# A nanobody against the aromatic face of a cold-shock domain

The surface that the nanobody covered was mainly a β-sheet, with exposed aromatic rings across its middle and charged side chains around its rim. It belonged to a bacterial cold-shock domain (CSD) protein, from a family known for binding single-stranded nucleic acids.

Target sequence: MSDVKIDGTVKWFNPRKGYGFIATPDGRDIFVHYSSISGDGYKTLAEGDSVIFDIVEGDKGLRAENVIPKSASTTEEPVTEEQATEEVES

Starting nanobody: QVQLQESGGGLVQPGGSLRLSCTASESLDDFSPIGWYRQISGKERELVARIWGGGSNIDYSDSVKGRFTITRDNTKNTVYLQMNSLKRGDTAVYYCNAMLISGYGYETIWGQGTQVTVSS

Co-folded model of the target and the binder:
Amino acid sequence: MSDVKIDGTVKWFNPRKGYGFIATPDGRDIFVHYSSISGDGYKTLAEGDSVIFDIVEGDKGLRAENVIPKSASTTEEPVTEEQATEEVES
Amino acid sequence: QVQLQESGGGLVQPGGSLRLSCTASESLDDFSPIGWYRQISGKERELVARIWGGGSNIDYSDSVKGRFTITRDNTKNTVYLQMNSLKRGDTAVYYCNAMLISGYGYETIWGQGTQVTVSS
């Protein structure tokens, strides 16, 4: 059981092919397929986006599930991100 | 079977140069990232350089920045590591590594390794 969401930053994403990788703070690169992105509408990520997600172990390695982009659709969280998130990666 | 074939290793004097090649058995468009790790004797394998996507997103370890350059040639399905100003501390087995994207997952592919020895 994994109740702990993982913070990450999109390292690279190919919107045409619908997949990419999310970098975690501990230095892992986690595969993400567009079907694992939560929410309505257009399911895509951009390089540098902040996300939260679950890590799931698959046959070939770790992958992301239930990926929630923090900047694209944040009103569903109890804590809405009106505070400064301007500190985008360095 | 997807394979990565390294070449270009060998013996070189300090200050010298070598170019490593890693040829994939499939189109490079199927791999992201692709690049090089090395294992210095007695240490764990460490990142040297890797390219994400079409080549504009590149990671270099701090120990090789300014001396090593990674490039790709899609027509030959080959990634190159140009190693200049080599130091004795660069002596290691260099491994090509890539992630092959397949459907809803990926497969991690390693080459068999090529020895680089920097010695007098």
């Amino acid at each position: 059981m994994s109740d702990v969401k993982i913070d990450g930053t999109v390292k690279w994403f190919n919107p045409r092919k619908g997949y990419g990788f999310i970098a975690t703070p501990d230095g892992r690169d986690i595969f993400v397929h567009y079907s694992s992105i939560s929410g309505d509408g257009y399911k895509t990520l951009a390089e540098g986006d902040s996300v939260i997600f679950d890590i799931v172990e698959g046959d070939k390695g770790l992958r992301a599930e239930n990926v929630i982009p923090k900047s694209a659709s944040t009103t569903e969280e109890p804590v809405t991100e009106e505070q400064a998130t301007e500190e985008v990666e360095s | 079977q997807v394979q990565l074939q390294e070449s270009g290793g060998g013996l070189v004097q300090p200050g010298g140069s070598l170019r490593l090649s890693c040829t994939a058995s499939e189109s490079l468009d199927d791999f992201s990232p692709i690049g090089w790790y090395r294992q210095i004797s007695g240490k764990e394998r460490e990142l040297v350089a890797r390219i994400w996507g079409g080549g504009s997103n590149i990671d270099y370890s701090d120990s090789v920045k300014g001396r090593f350059t990674i490039t790709r040639d899609n027509t030959k399905n080959t990634v190159y590591l140009q190693m200049n100003s080599l130091k004795r501390g660069d002596t290691a087995v260099y491994y090509c590594n890539a992630m092959l994207i397949s459907g809803y997952g990926y497969e991690t592919i390693w080459g068999q390794g090529t020895q680089v020895t920097v010695s007098s």

All structures and binding outcomes here were predicted by computer, and none was measured. Numbering is sequential along each chain and follows no antibody scheme. Each trial made mutations in the best nanobody so far, called the template.

At the start, the binder's CDR1 loop laid Ser32 against target Trp12 and Pro33 against target Phe21. In CDR2, Trp52 sat among target Lys11, Trp12, Phe21 and Asp29, with binder Arg50, Asn57 and Asp59 making polar contacts nearby. CDR3 covered target Tyr19, Phe21, Phe31 and His33.

## Trial 1: Ile29, Phe103, Pro106 and Asp107

Isoleucine in place of Asp29, phenylalanine in place of Gly103, proline in place of Tyr106 and aspartate in place of Glu107 were predicted to impair binding. Tyr106 had rested against target Phe31 and hydrogen-bonded to the backbone of target Leu62. Proline lacks its aromatic ring and hydroxyl, but the variant could not be placed reliably, leaving the cause uncertain.

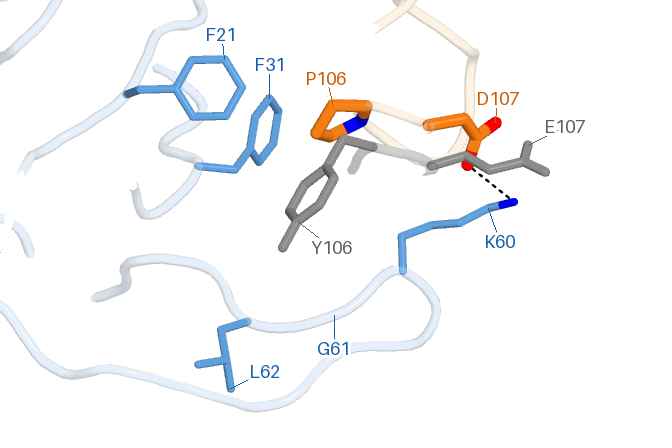
Proline in place of Tyr106 and aspartate in place of Glu107 near target Phe31, Lys60 and Leu62, with old side chains gray, new ones orange and target residues blue. Each close-up shows one of several predicted models, with close polar atoms joined by dashes; the discussion ignores those that don't recur across predictions.

## Trial 2: Pro104 and Arg107

Proline in place of Tyr104, with arginine in place of Glu107, impaired predicted binding. Tyr104 had leaned on target His33, whereas Glu107 had no steady partner. With no dependable structure, the lost ring and the reversed charge both remained possible causes.

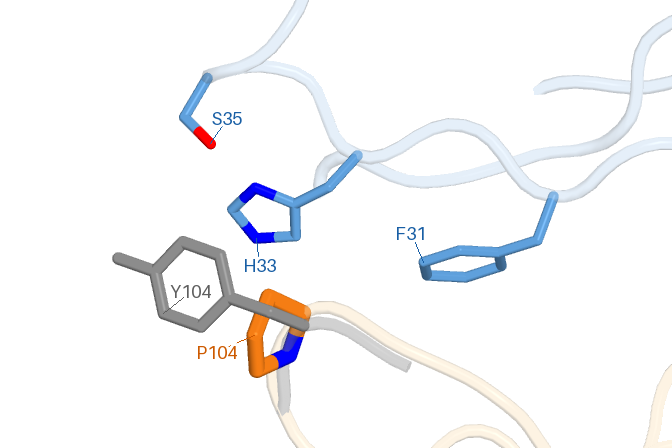
Proline in place of Tyr104, overlaid on the template's pose near target His33.

## Trial 3: Lys50, Tyr57, Asp104 and Trp106

Lysine in place of Arg50, tyrosine in place of Asn57, aspartate in place of Tyr104 and tryptophan in place of Tyr106 were expected to impair binding. The new arrangement was uncertain. Contacts at risk included Arg50's salt bridge to target Asp29 and Asn57's hydrogen bonds to the target's Glu47 and Lys11 backbone.

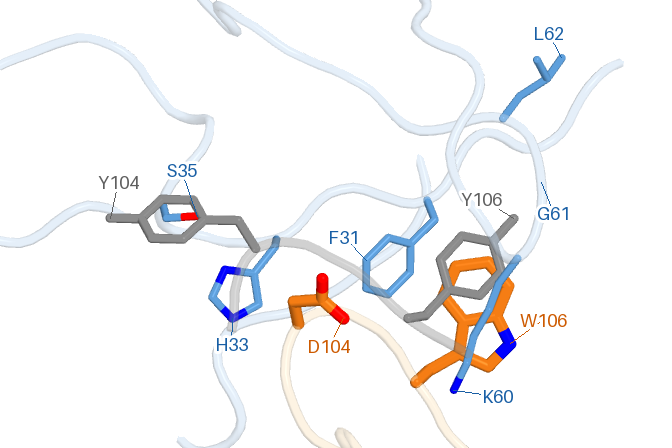
Tryptophan in place of Tyr106 and aspartate in place of Tyr104, near target Phe31 and His33.

## Trial 4: Ser103 and Trp106

With serine in place of Gly103 and tryptophan in place of Tyr106, computed binding was impaired. Gly103 had grazed target Phe31 and His33. Both replacements were larger and may have crowded the loop around target Phe31, though no reliable pose confirmed this.

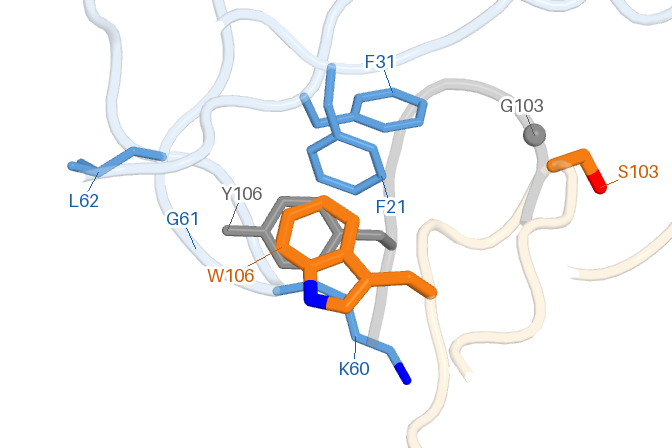
Tryptophan in place of Tyr106 and serine in place of Gly103, near target Phe31 and Leu62.

## Trial 5: Leu57 and Arg105

Leucine in place of Asn57 and arginine in place of Gly105 were predicted to impair binding. Leucine's side chain cannot reproduce asparagine's hydrogen bonds, and arginine added bulk where glycine had brushed target Phe31. Either might explain why no clear binding mode emerged.

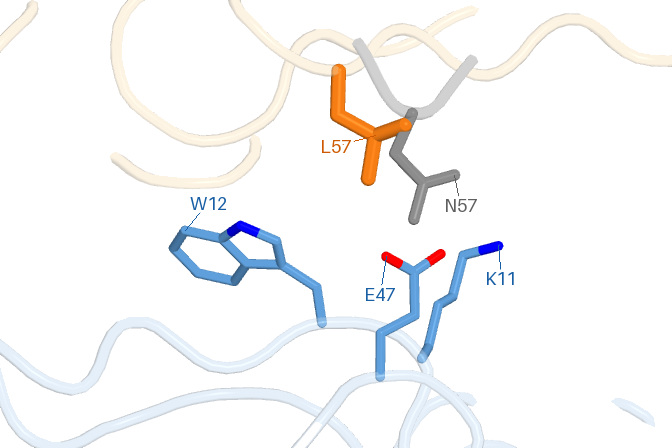
Leucine in place of Asn57, beside target Lys11 and Glu47.

## Trial 6: Trp53, Phe99, Phe106 and Gln107

Tryptophan in place of Gly53, phenylalanine in place of both Met99 and Tyr106, and glutamine in place of Glu107 impaired modelled binding. Position 106 lost its hydroxyl, while rings arrived at positions that had lain near target Trp12 and Phe21. The complex was too uncertain to show which mattered.

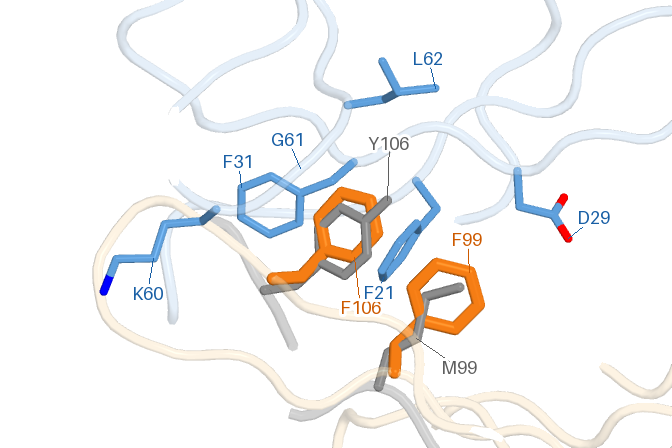
Phenylalanine in place of Tyr106 and Met99, near target Phe21 and Phe31.

## Trial 7: Asn29, Asn53, Ile104 and His106

Asparagine in place of both Asp29 and Gly53, isoleucine in place of Tyr104 and histidine in place of Tyr106 were computed to impair binding. Replacing the tyrosines may have thinned the cover over target Phe31 and His33, although the new contacts could not be established.

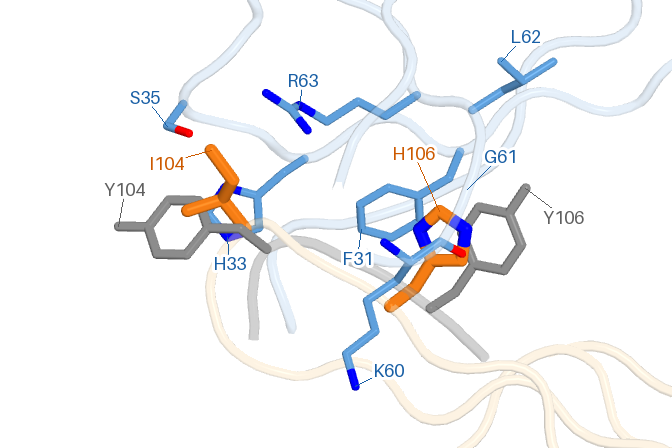
Histidine in place of Tyr106 and isoleucine in place of Tyr104, near target Phe31 and His33.

## Trial 8: Arg99 and Met104

Arginine in place of Met99 and methionine in place of Tyr104 were predicted to improve binding greatly, and this design became the template. Like their predecessors, Arg99 lay against target Phe21 and Met104 against target His33. Binder Tyr106 gave up its hydrogen bond to target Leu62 and reached target Phe21. New hydrogen bonds joined binder Asn57 to target Lys11 and the backbone of binder Ser102 to target Lys60.

Arginine's flat, positive end can stack on an aromatic ring, and flexible methionine can mould itself around one. Together they may have let the loop settle better, but neither was tested alone.

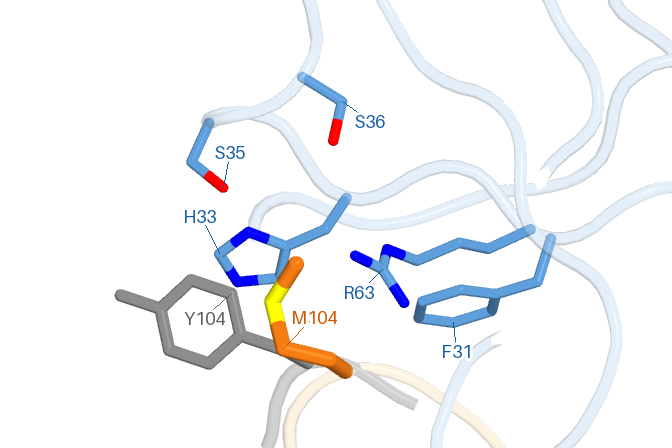
Methionine in place of Tyr104, near target His33 and Arg63.

## Trial 9: Ile53, Lys59, Tyr99 and Ile105

Isoleucine in place of both Gly53 and Gly105, lysine in place of Asp59 and tyrosine in place of Arg99 severely impaired predicted binding. Asp59 had formed a salt bridge with target Lys11, which lysine would tend to repel. Added bulk at the glycines or loss of the arginine could also have contributed, and no trustworthy structure distinguished these causes.

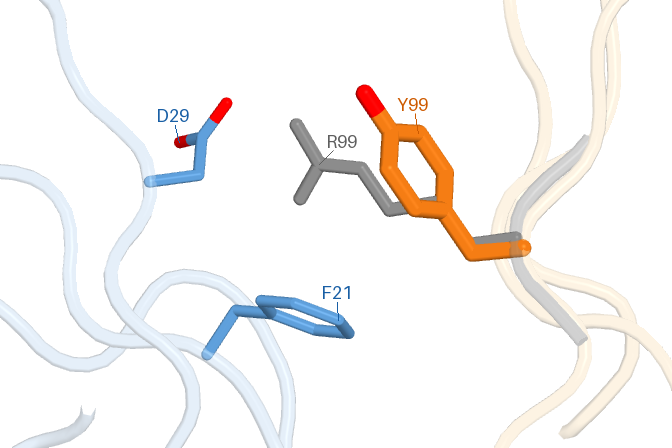
Tyrosine in place of Arg99, overlaid on the template's pose near target Phe21 and Asp29.

## Trial 10: Pro32 and Asn108

Proline in place of Ser32 and asparagine in place of Thr108 improved predicted binding, and both entered the template. Pro32 touched target Trp12 more lightly than serine had, but its neighbours gained: Pro33 met that ring, and Asp30 lay along target Lys17 with a backbone hydrogen bond to target Asn14.

The gain came despite lost links from binder Asp29 to target Lys17, binder Arg50 to target Asp29, and binder Ile101 to target Phe21. Proline restricts the backbone and may have shaped CDR1 favorably, though an indirect effect of Asn108, which had no steady contact, remained possible.

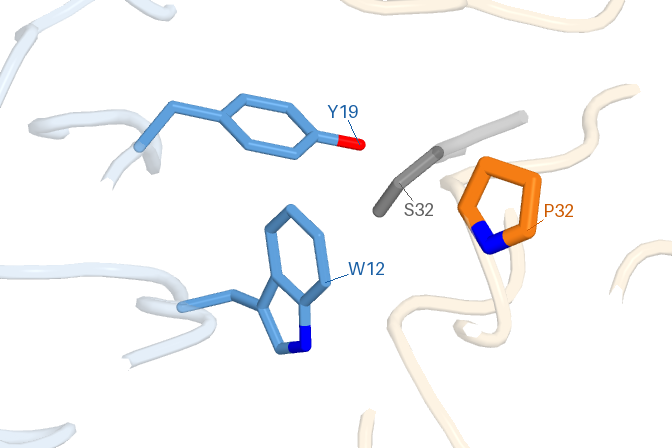
Proline in place of Ser32, beside target Trp12 and Tyr19.

## Trial 11: Glu30, Leu33, Asp57 and Asn106

Glutamate in place of Asp30, leucine in place of Pro33, aspartate in place of Asn57 and asparagine in place of Tyr106 were expected to impair binding sharply. No convincing pose emerged. Pro33 and Tyr106 had covered target Trp12, Phe21 and Phe31 between them, and an acid at position 57 would probably repel target Glu47.

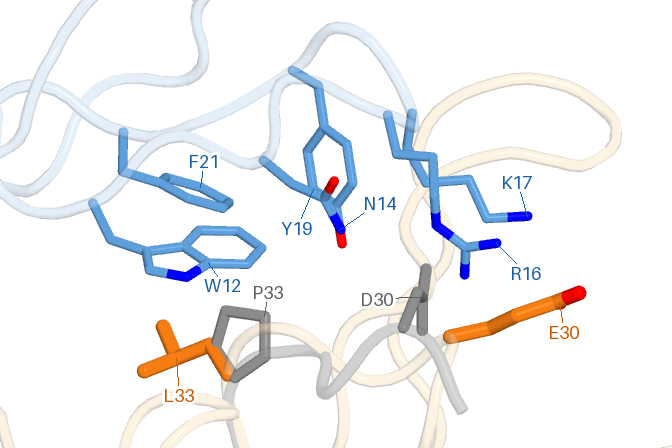
Glutamate in place of Asp30 and leucine in place of Pro33, overlaid on the template's pose near target Trp12, Lys17 and Phe21.

## Trial 12: Gln57 and Gln102

With glutamine in place of both Asn57 and Ser102, modelled binding was impaired. Gln102 kept the hydrogen bond to target Lys60, but binder Glu107 lost its salt bridge to that lysine. Gln57 made none of asparagine's hydrogen bonds to target Lys11 and Glu47, suggesting that an extra methylene misplaced the amide. A new bond from binder Ser56 to target Glu47 apparently did not compensate.

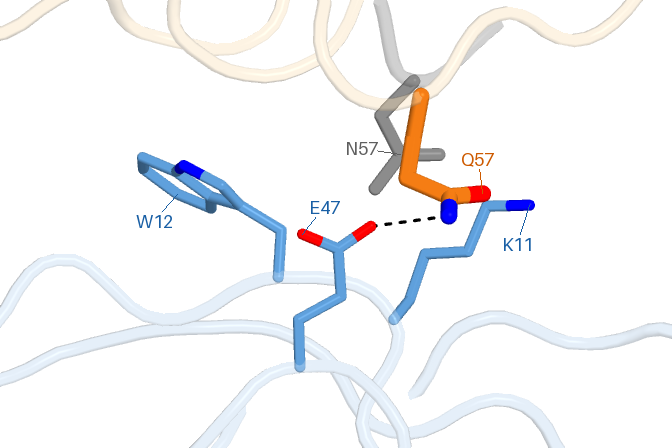
Glutamine in place of Asn57, beside target Lys11 and Glu47.

## Trial 13: Leu101 and Pro104

Leucine in place of Ile101 and proline in place of Met104 left predicted binding about the same, so the template stood. Leu101 retained target Tyr19 and Phe31 and added target Lys17. Pro104 traded methionine's packing against target His33 and Arg63 for a backbone hydrogen bond to that arginine. Gains and losses may have balanced.

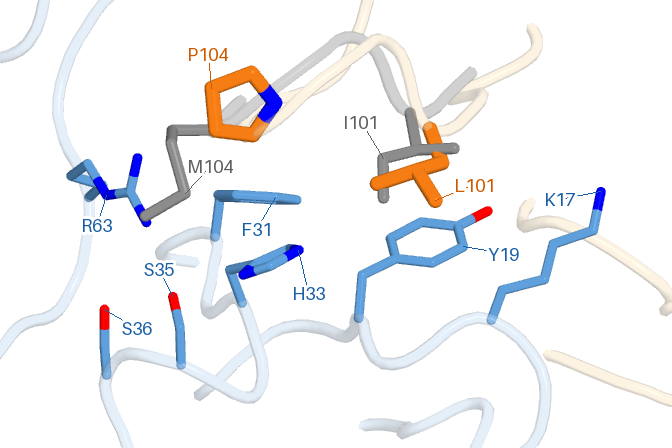
Leucine in place of Ile101 and proline in place of Met104, near target Tyr19, His33 and Arg63.

## Trial 14: Phe30, Met31, Pro101 and Asp107

Phenylalanine in place of Asp30, methionine in place of Phe31, proline in place of Ile101 and aspartate in place of Glu107 were predicted to improve binding, and all joined the template. Phe30 kept aspartate's contacts and also reached target Tyr19. Pro101 stayed on that tyrosine while leaving target Phe31, and the backbone of binder Arg99 gained a hydrogen bond to target Tyr19.

Met31 only skimmed target Trp12, as its predecessor had, and Asp107 preserved the salt bridge to target Lys60. Closer enclosure of target Tyr19 was thus a plausible explanation, though no single mutation could be credited.

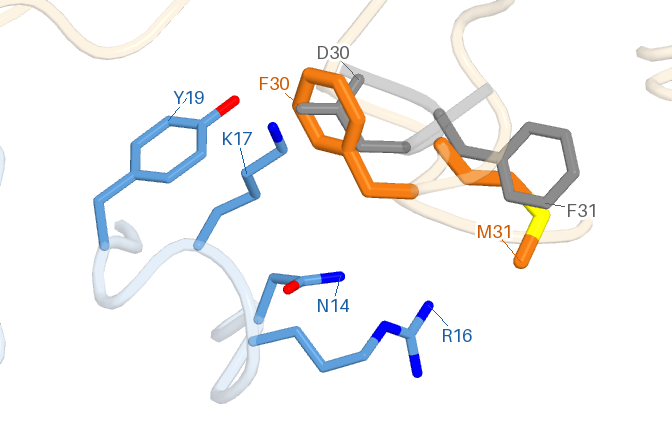
Phenylalanine in place of Asp30 and methionine in place of binder Phe31, near target Asn14, Lys17 and Tyr19.

## Trial 15: Leu33 and Trp59

Leucine in place of Pro33 and tryptophan in place of Asp59 greatly impaired computed binding. Compact Pro33 had fitted against target Trp12 and Phe21, and Asp59 had paired with target Lys11. The variant had no reliable placement. Both positions had figured in earlier large losses, suggesting sensitivity, but always alongside other mutations.

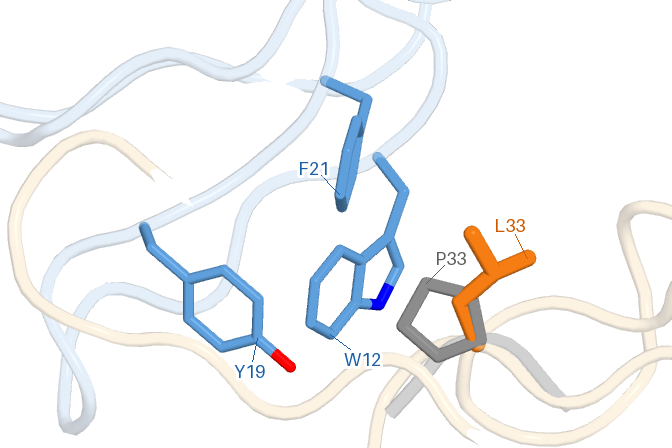
Leucine in place of Pro33, overlaid on the template's pose near target Trp12 and Phe21.

## Trial 16: Trp30 and Met99

Tryptophan in place of Phe30 and methionine in place of Arg99 made little difference to predicted binding and were not kept. Trp30 held the old contacts and extended to target Trp12. Met99 still lay on target Phe21, but lacked the salt bridge that Arg99 had by then formed with target Asp29. The larger ring may have offset that loss.

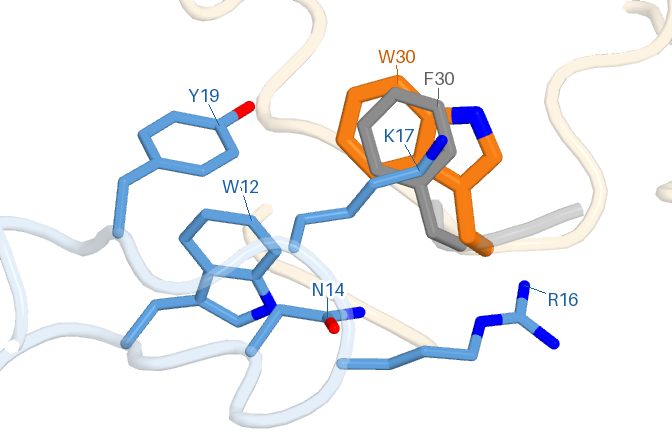
Tryptophan in place of Phe30, near target Trp12, Lys17 and Tyr19.

## Trial 17: Leu101 and Asp108

With leucine in place of Pro101 and aspartate in place of Asn108, expected binding was essentially unchanged, and the template stayed. Leu101 touched target Phe31 as well as target Tyr19, CDR1 gained contact with target Trp12, and position 108 still had no steady partner. The contacts did not explain the lack of benefit.

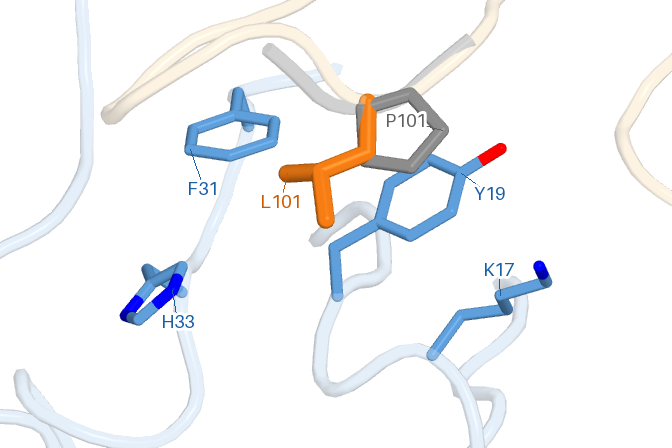
Leucine in place of Pro101, near target Tyr19 and Phe31.

## Trial 18: Tyr52, Asn53, Met102 and Val107

Tyrosine in place of Trp52, asparagine in place of Gly53, methionine in place of Ser102 and valine in place of Asp107 were predicted to impair binding severely. Tyr52 hydrogen-bonded to target Asp29 and Asn53 to target Trp12, but the smaller ring no longer reached target Phe21. Nonpolar Met102 and Val107 gave up the hydrogen bond and salt bridge to target Lys60. These losses probably outweighed the new contacts.

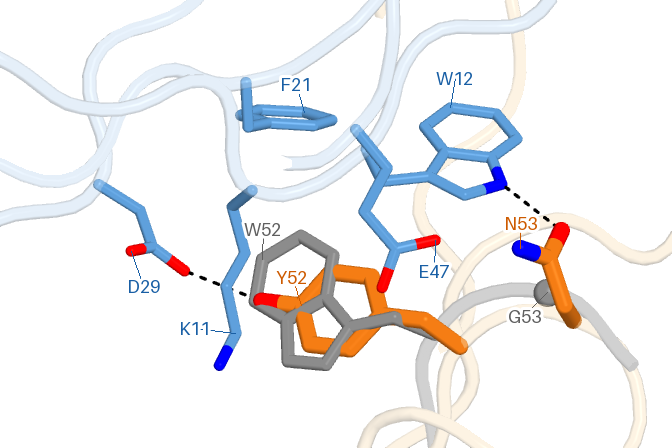
Tyrosine in place of Trp52 and asparagine in place of Gly53, near target Trp12, Phe21 and Asp29.

## Trial 19: Ile30 and Tyr105

Isoleucine in place of Phe30 and tyrosine in place of Gly105 impaired modelled binding. Ile30 kept target Asn14 and Lys17 but missed target Tyr19, which both phenylalanine and tryptophan had reached. Tyr105 pressed against target Lys60, while binder Ser102 lost its hydrogen bond there and binder Met104 left target Arg63. The added ring may have displaced its neighbours.

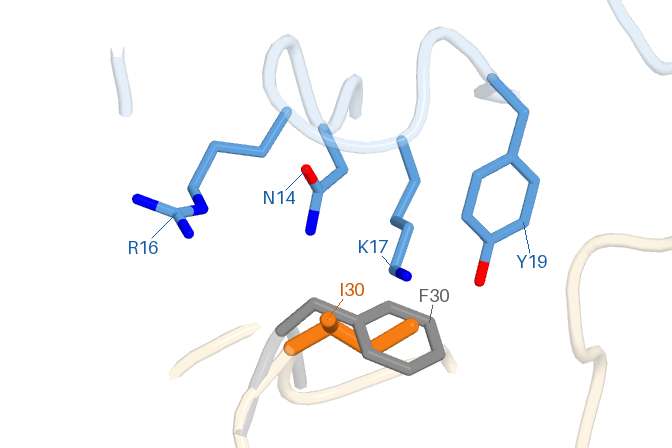
Isoleucine in place of Phe30, near target Lys17 and Tyr19.

## The resulting design and the target's preferences

The best design was that of trial 14, predicted to bind far better than the starting nanobody. It carried Arg99 and Met104 from trial 8, Pro32 and Asn108 from trial 10, and its own Phe30, Met31, Pro101 and Asp107. Its interface was modelled with confidence.

Final nanobody: QVQLQESGGGLVQPGGSLRLSCTASESLDFMPPIGWYRQISGKERELVARIWGGGSNIDYSDSVKGRFTITRDNTKNTVYLQMNSLKRGDTAVYYCNARLPSGMGYDNIWGQGTQVTVSS

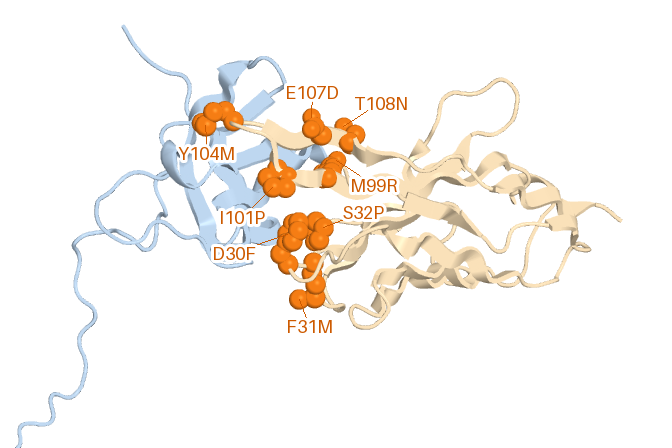
The whole final complex, with the target pale blue, the binder pale orange and side chains that differ from the start as orange spheres.

The predictions favored close cover of the target's exposed rings. Binder Trp52 and compact Pro33 shared target Trp12 and Phe21, binder Tyr106 spanned target Phe21 and Phe31, and an aromatic residue at position 30 reached target Lys17 and Tyr19. Arginine at 99 combined ring contact with a salt bridge to target Asp29, while flexible methionine at 104 lay along target His33 and Arg63. Methionine at 99 and proline at 104 were nevertheless tolerated in some combinations, and position 101 accepted several nonpolar side chains against target Tyr19.

At the rim, the predictions favored short polar partners: Asn57 for target Lys11 and Glu47, Asp59 for target Lys11, and Ser102 with an acid at 107 for target Lys60. They disfavored variants that removed or reversed these acidic charges, replaced Pro33, Trp52, Asn57 or Tyr106, or added side chains at glycines 53, 103 and 105. Because every trial combined mutations, these preferences were inferences about residues acting together.